# Substitutions in an antibody against an ArsR-type domain

The surface this antibody Fv covers is mostly helical and rich in lysine, with exposed hydrophobic side chains and a strand along one edge. It belongs to an HTH arsR-type domain-containing protein from candidate-phyla bacteria.

Target: MNTCCKNNEKNYLKIEKSVDLLKAISEPNRLRILCTLSKDKICVCELAEKIGIPQNLMSFHLKTLHEVGILEKKREGNNIYYVIAKKWNKKIENIFQFLDIK

Starting design: VH: EVQLQESGPSLVKPSQTLSLTCSVTGDSITRGYWNWIRKFPGNKLEYMGYIDSDGDTDYNPSLKSRISITRDTSKNQYYLQLNSVTTEDTATYYCARLFSGLGTSYWGQGTTLTVSS VL: DVLMTQTPLSLPVSLGDQASISCRSSQSLLPSKDLNLLEWYLQKPGQSPKLLIYKASKRASGVPDRFSGSGSGTDFTLKISRVEAEDLGVYYCFQALEDPYTFGAGTKLELK

In silico complex, binder last:
Amino acid sequence: MNTCCKNNEKNYLKIEKSVDLLKAISEPNRLRILCTLSKDKICVCELAEKIGIPQNLMSFHLKTLHEVGILEKKREGNNIYYVIAKKWNKKIENIFQFLDIK
Amino acid sequence: EVQLQESGPSLVKPSQTLSLTCSVTGDSITRGYWNWIRKFPGNKLEYMGYIDSDGDTDYNPSLKSRISITRDTSKNQYYLQLNSVTTEDTATYYCARLFSGLGTSYWGQGTTLTVSS
Amino acid sequence: DVLMTQTPLSLPVSLGDQASISCRSSQSLLPSKDLNLLEWYLQKPGQSPKLLIYKASKRASGVPDRFSGSGSGTDFTLKISRVEAEDLGVYYCFQALEDPYTFGAGTKLELK
């Protein structure tokens, strides 16, 4: 198959995994989460309040983004919070620039 | 393609520890959530727990600390231990990656484990 | 735990019949507008479970359009417009919004 670069098994696997990543981003609240976390370090409860969604849905969305590797968990003392993974910082900036989202 | 495959014994005696392996190909277990689910003889499914990319675990409270999920990232495998088994633990055990809410899931073929004297 | 109640538990059909399966959750799976976090799985004989429907109404890749999901909040339905032999097996509803994740008890779709 001659789609997107070279036609080999490694490219097919990369495309399949990329669909999961794109699905993880393509949700209004998950985009708001990523935008907020790109600007501020913020705990889960404050994030749920700021976005305006129930905490169970916030936890679900954070798990979704963590599942695909866009978010990482960080520990500070007894506190756990999520950050954009280091390898994703530039990619998230580029995505928001492409989408014209501040 | 992501593939998961369960392996381990098919028979365990009561009071012993059940131990199963999930071998993963096509993706690294250092990313995502890696789950165990079991199906009882009457077709009831029970979610057992997961191990995530950081090695943190979360277990179904119904398993009352009998469960342990561990991993070996160098082998790309994760493991289920269930202590003090009874005949009620007879089931088909599945490893799975669920991607809940995204329309994707991967399941192993399942391995049937019988607890019997 | 979120209790998932499926009815019926056994559904005998003839090929070509329409089939309908209900799932009721003990708490809402609609945590925000238009986001119903309910999934349907099918386990065919000798196979592992396979995702059919996610977000209550969206078909997973490769799932025929004779399968449709509907419902909101706590009441959900899976419909099969024309049952084929390959559709026989056990159907489960599933939620992963609240820990622990829970399945319905299953509905066995079988020939009369």
């Amino acid at each position: 198959m001659n789609t997107c670069c070279k036609n080999n098994e490694k490219n097919y696997l990369k495309i399949e995994k990329s669909v999961d990543l794109l699905k993880a981003i393509s949700e209004p609240n998950r985009l708001r989460i990523l935008c907020t976390l790109s600007k501020d370090k913020i705990c889960v409860c404050e994030l749920a309040e700021k976005i305006g969604i129930p905490q169970n849905l916030m936890s679900f969305h954070l798990k979704t983004l963590h599942e695909v590797g866009i978010l990482e968990k960080k520990r500070e003392g007894n506190n756990i919070y999520y950050v954009i993974a280091k390898k994703w910082n530039k990619k998230i900036e580029n995505i928001f620039q492409f989408l014209d989202i501040k | 393609e992501v593939q998961l495959q369960e392996s381990g014994p098919s028979l365990v005696k009561p009071s012993q520890t059940l131990s199963l392996t999930c071998s993963v190909t096509g993706d690294s277990i250092t990313r995502g959530y890696w789950n165990w689910i079991r199906k009882f003889p009457g077709n009831k499914l029970e979610y057992m727990g997961y191990i995530d990319s950081d090695g943190d675990t979360d277990y179904n409270p119904s398993l009352k600390s009998r469960i342990s999920i561990t991993r070996d990232t160098s082998k790309n495998q994760y493991y289920l231990q269930l202590n003090s088994v009874t005949t009620e633990d007879t089931a088909t055990y599945y490893c799975a990656r669920l991607f809940s809410g995204l329309g994707t899931s991967y399941w192993g073929q399942g391995t049937t484990l019988t607890v019997s004297s | 735990d979120v209790l998932m109640t499926q009815t019926p538990l056994s559904l005998p059909v003839s090929l070509g019949d329409q089939a309908s399966i209900s799932c009721r959750s003990s708490q809402s799976l609609l945590p925000s507008k238009d986001l119903n976090l309910l999934e349907w799985y099918l386990q065919k004989p000798g196979q592992s479970p396979k995702l059919l429907i996610y977000k209550a109404s969206k078909r997973a890749s490769g799932v025929p359009d004779r399968f449709s999901g509907s419902g909101s909040g706590t009441d959900f339905t899976l419909k099969i417009s024309r049952v084929e032999a390959e559709d026989l097996g056990v159907y489960y509803c599933f939620q992963a919004l609240e820990d622990p994740y829970t399945f319905g008890a299953g509905t066995k779709l079988e020939l009369k």

All structures and binding outcomes here are predictions, with no measurements behind them. Numbering is sequential along each chain. Binder residues carry VH or VL, and unprefixed residues are the target's.

## Step 1: VL P31L

VL P31, in CDR-L1, packs against L57. Is there any binding penalty for leucine?

Result: Yes, a large predicted penalty. No reliable pose emerges, so contacts cannot explain it. The starting sequence remains the working design.

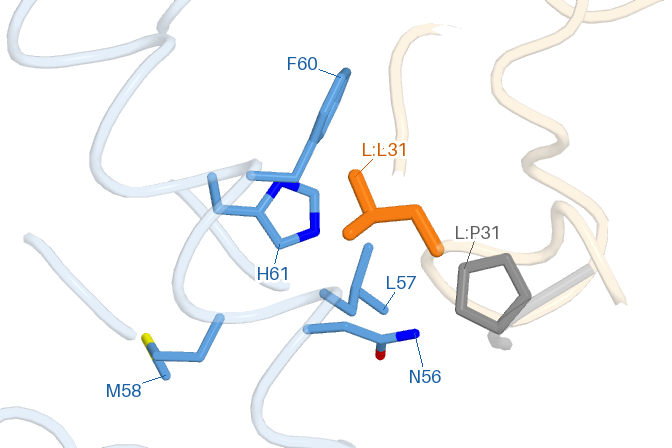
VL P31L overlaid on the earlier pose near L57 and F60, with old side chain gray, new orange and target residues blue. Each close-up shows one of several predicted models, with close polar atoms joined by dashes; some don't hold up in repeat predictions, and the text doesn't count them.

## Step 2: VH Y33D + D54W + D56Q + VL L97N

VH Y33 lies against K63, H66 and E67. VH D54 hydrogen-bonds to H66, VH D56 pairs with K73 and R75, and VL L97 touches N56. Harmful or helpful?

Result: Very harmful, the prediction says, and no pose is trustworthy. Removing a central ring and two salt bridges together may be too much.

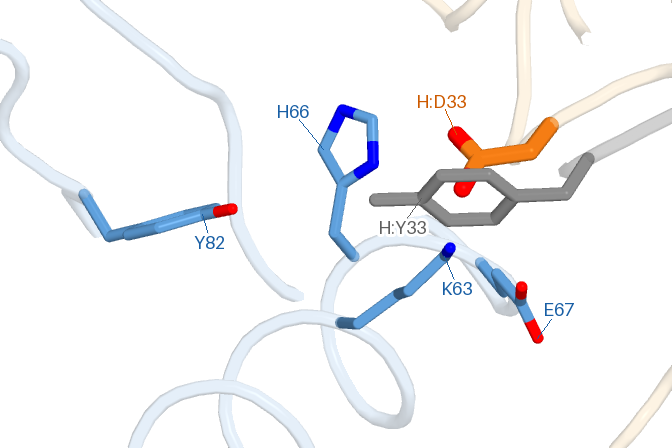
VH Y33D beside K63, H66 and E67.

## Step 3: VH R31Y + D54L + D58N + VL P31L

VH R31 sits near the like charges of K17 and K87. VH D54 contacts H66 and K73, VH D58 nothing steadily, and VL P31 L57. Does this set help, hurt or do neither?

Result: It helps predicted binding and becomes the working design. VH Y31 packs on G69, VH L54 along K73, K74 and R75, and VL L31 across N56, L57 and F60, though VH D56 loses its K73 salt bridge. Less repulsion and broader packing may explain the gain. The leucine that fared badly alone is tolerated in this company.

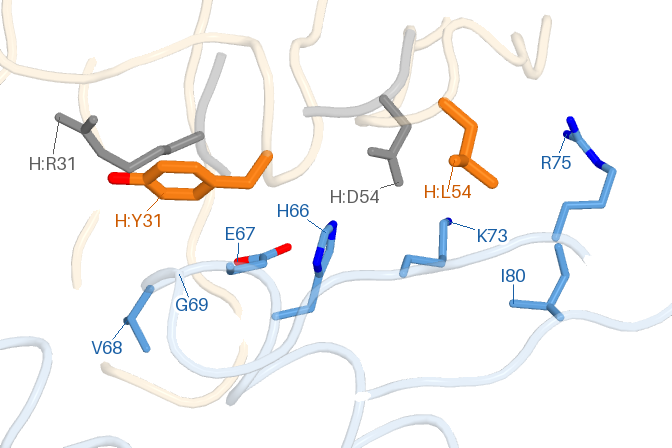
VH R31Y and D54L near G69, K73 and R75.

## Step 4: VH Y31T + F99A + L102H + VL S32I

VH Y31 covers G69, while in CDR-H3, VH F99 covers E67 and V68, and VH L102 covers K23, A24 and T64. VL S32 touches L57. Is the effect enhancing, neutral or detrimental?

Result: Strongly detrimental to computed affinity, with no dependable pose. Smaller or more polar side chains probably strip away hydrophobic packing.

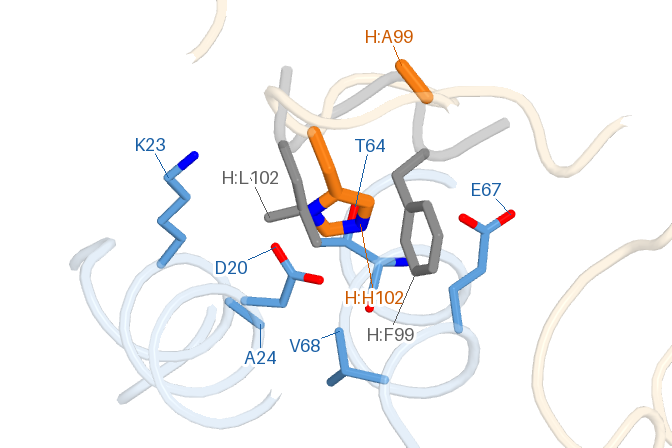
VH L102H and F99A overlaid on the earlier pose near A24, T64 and V68.

## Step 5: VH D27Y + L54D + G101L + VL S32I

VH D27 grazes K17 and VH G101 grazes F60. VH L54 lines K73 through R75, and VL S32 meets L57. Would ordering this variant give us a better binder?

Result: No, a far worse one is predicted, and its placement is uncertain. Lost leucine packing or crowding at the former glycine could contribute.

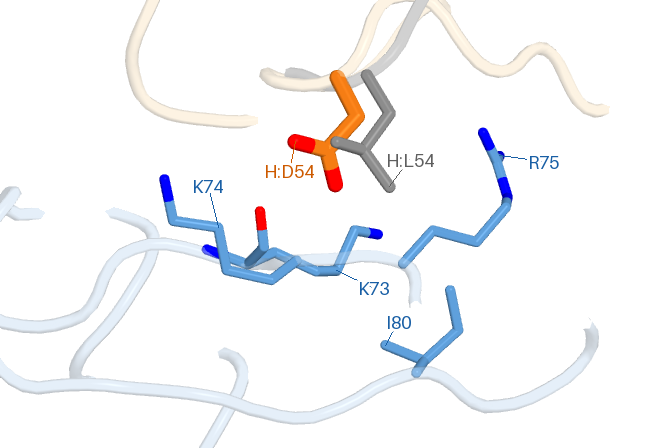
VH L54D overlaid on the earlier pose beside K73, K74 and R75.

## Step 6: VH S100I

VH S100, in CDR-H3, only brushes K63 and E67. Should we expect isoleucine to boost binding?

Result: Yes, a boost is predicted, and we carry it forward. VH I100 merely skims F60 and T64, but VH R97 gains a salt bridge to E67 and VH Y33 a backbone hydrogen bond to it. The benefit may be indirect, with the branched side chain steadying the loop.

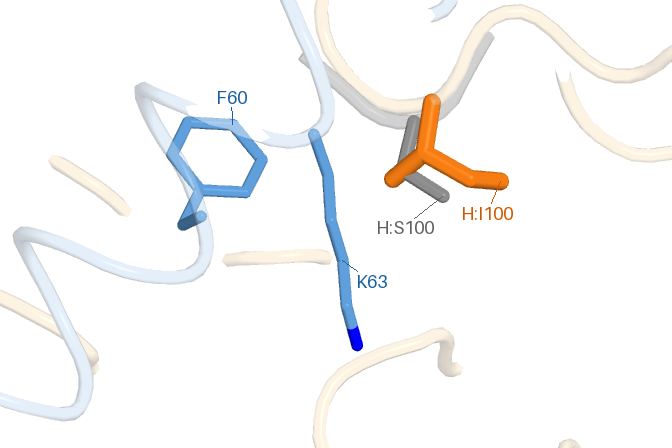
VH S100I near F60 and K63.

## Step 7: VL D34G

VL D34 has no lasting target contact. Any penalty for removing its side chain?

Result: None predicted, and no bonus either, so aspartate stays. Glycine likewise makes no steady contact, suggesting this side chain matters little to the interface.

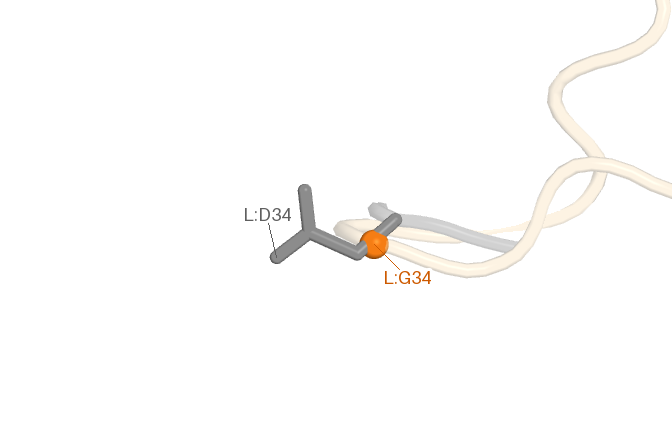
VL D34G, with no target residue close enough to draw.

## Step 8: VH G32R + S53N + I100Y

The VH G32 backbone and VH S53 both hydrogen-bond to H66, and VH I100 skims F60 and T64. Is enlarging all three harmful or helpful?

Result: Very harmful in the model. VH R32 reaches E67, VH N53 holds H66, and VH Y100 hardly engages. VH R97 loses its bond to the E67 backbone, and VH T104 its bond to D20. The added bulk may displace CDR-H3.

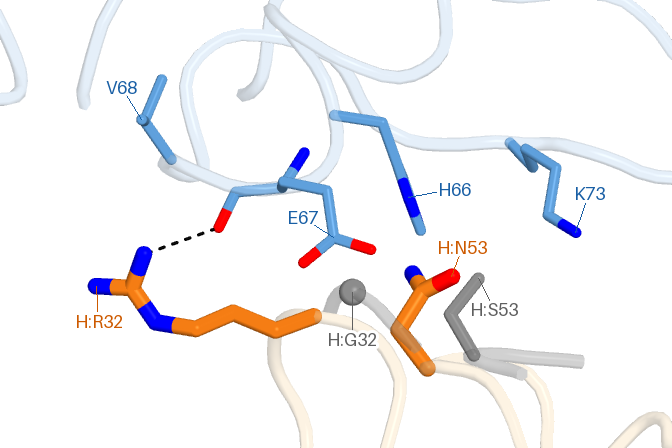
VH G32R and S53N near H66 and E67.

## Step 9: VL S32A

VL S32 rests on L57. How would you rate alanine: helps, hurts or neutral?

Result: Neutral by prediction, so serine stays. Alanine rests on L57 too, so the hydroxyl seems dispensable.

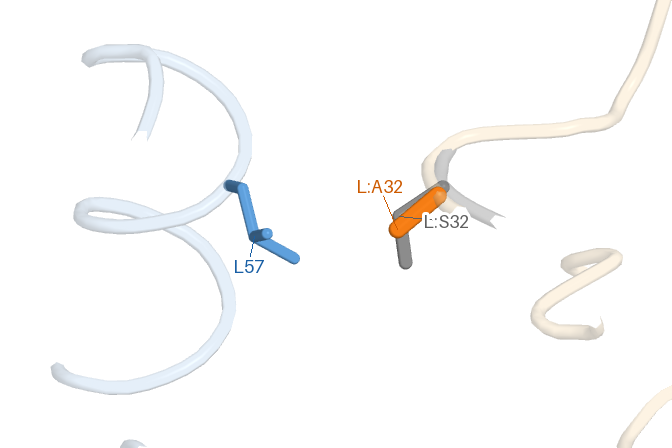
VL S32A beside L57.

## Step 10: VH T30D + S53G + Y106H

VH T30 has no steady partner, VH S53 hydrogen-bonds to H66, and VH Y106 grazes D20. How would you classify the effect on affinity?

Result: Enhancing, as computed, and this becomes the working design. VH G53 bonds to H66 through its backbone, and VH G32 adds a backbone-to-backbone bond there. VH D30 and H106 make no steady contact. Glycine may let the loops approach more closely, though no substitution is tested alone.

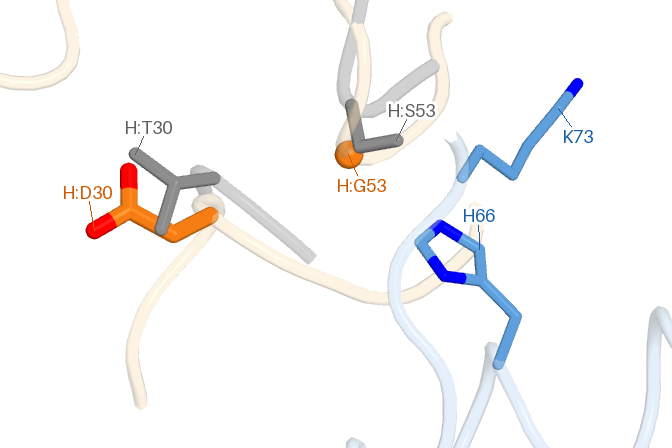
VH S53G and T30D, with H66 and K73.

## Step 11: VH G32Y

VH G32 holds H66 through backbone hydrogen bonds. Would ordering tyrosine here give us a better binder?

Result: No, a much worse predicted binder. The ring packs on E67, V68 and G69, but the bonds from VH 32 and VH G53 to H66 disappear, as does VH Y33's backbone bond to E67. As with arginine, a large side chain probably prevents a close fit.

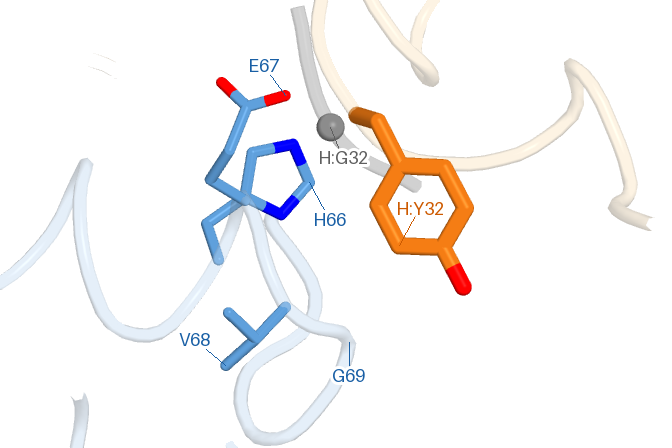
VH G32Y beside H66, E67, V68 and G69.

## Step 12: VH Y31V + F99L + VL L31N

VH Y31 covers V68 and G69, VH F99 covers E67 and V68, and VL L31 spans N56, L57 and F60. Should we expect a boost?

Result: No, expect a steep decline. VH V31 makes only glancing contacts, VH L99 keeps just E67, and VL N31 just L57. Thinner hydrophobic coverage is the likely cost.

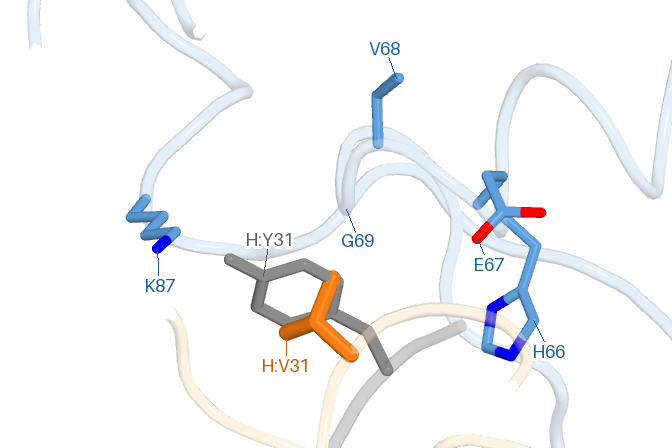
VH Y31V near V68 and G69.

## Step 13: VH G53S + F99D + VL S32A

VH G53 bonds to H66, VH F99 packs on E67 and V68, and VL S32 touches L57. Any binding penalty?

Result: Yes, a predicted penalty. VH S53 and VL A32 keep those partners, but VH D99 puts negative charge beside E67, and VH L102 lets go of K23. Repulsion in place of aromatic packing is the main suspect, although restoring serine may also cost something.

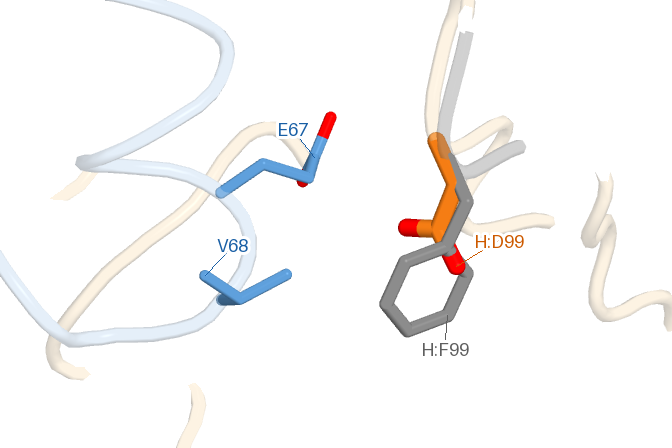
VH F99D beside E67 and V68.

## Step 14: VH Y33N + VL S32F + Y54W

VH Y33 packs on K63, H66 and E67, VL S32 meets L57, and framework residue VL Y54 brushes K23. Harmful or helpful?

Result: Very harmful to modelled binding. VH N33 retains only the backbone bond to E67. VL F32 reaches P54 and L57, while VL W54 finds no steady partner. Losing the central ring plausibly outweighs the extra packing at the edge.

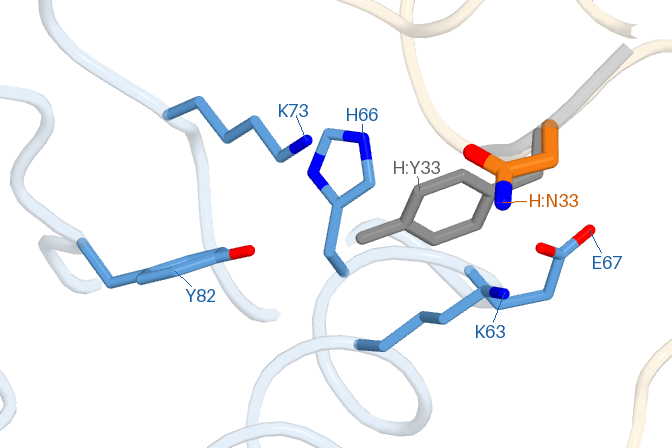
VH Y33N near K63, H66 and E67.

## Step 15: VH Y31L + L54Y + I100F + VL L37I

VH Y31 covers V68 and G69, and VH L54 lines K73 and R75. VH I100 skims F60, and VL L37 packs on it. Helps, hurts or neutral?

Result: It hurts predicted binding badly. VH L31 spreads over H66 through G69, VH Y54 shifts toward H66 and E72, and VH F100 packs on F60 as VL I37 withdraws. VH G32 and G53 each lose a backbone bond to H66, which the new packing apparently cannot repay.

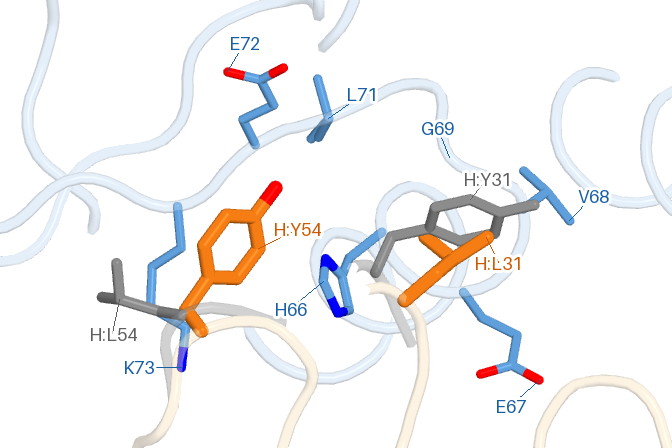
VH L54Y and Y31L near H66, G69, E72 and K73.

## Step 16: VH Y33G + L54T + L102M

VH Y33 packs on K63, H66 and E67, VH L54 on K73 and R75, and VH L102 on K23, A24 and T64. Enhancing, neutral or detrimental?

Result: Detrimental, as modelled. VH G33 keeps only its backbone bond, VH T54 touches only K73, and VH M102 trades K23 for D20 and V68. Reduced packing around H66 and the strand probably contributes.

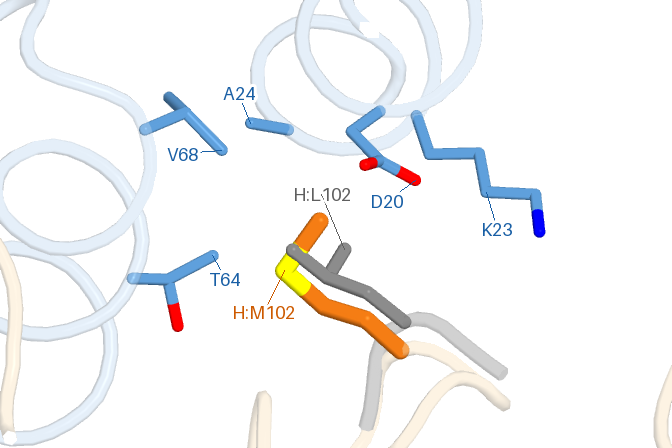
VH L102M among D20, K23, A24, T64 and V68.

## What this target wants

The best design comes from step 10 and is predicted to bind far better than the start, with a confidently modelled interface. It carries VH T30D + R31Y + S53G + D54L + D58N + S100I + Y106H + VL P31L.

Final design: VH: EVQLQESGPSLVKPSQTLSLTCSVTGDSIDYGYWNWIRKFPGNKLEYMGYIDGLGDTNYNPSLKSRISITRDTSKNQYYLQLNSVTTEDTATYYCARLFIGLGTSHWGQGTTLTVSS VL: DVLMTQTPLSLPVSLGDQASISCRSSQSLLLSKDLNLLEWYLQKPGQSPKLLIYKASKRASGVPDRFSGSGSGTDFTLKISRVEAEDLGVYYCFQALEDPYTFGAGTKLELK

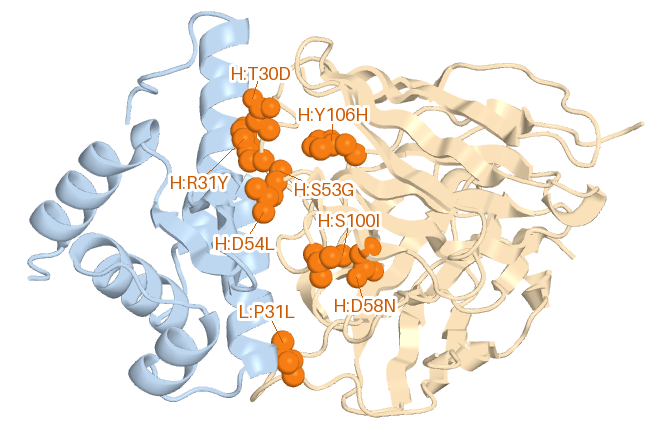
The final complex, target pale blue and binder pale orange, with side chains changed from the start as orange spheres.

The predictions favor a close backbone fit at H66, with glycine at VH 32 and 53. Around it they favor aromatic rings at VH 31, 33 and 99, covering K63 and H66 through G69, with isoleucine at VH 100. Leucines suit the flanks: VH 54 along K73 and R75, VH 102 over A24 and T64, and VL 31, 35 and 37 on the L57 and F60 patch.

Opposite charges complete the modelled interface: VH R97 with E67, and VH D27, D52 and D56 with K17, K73 and R75 respectively.

The predictions argue against bulk at VH 32, negative charge beside E67, positive charge near K17 and K87, and shrinking the aromatic rings. Apart from the first, these cautions rest on grouped substitutions and are less certain.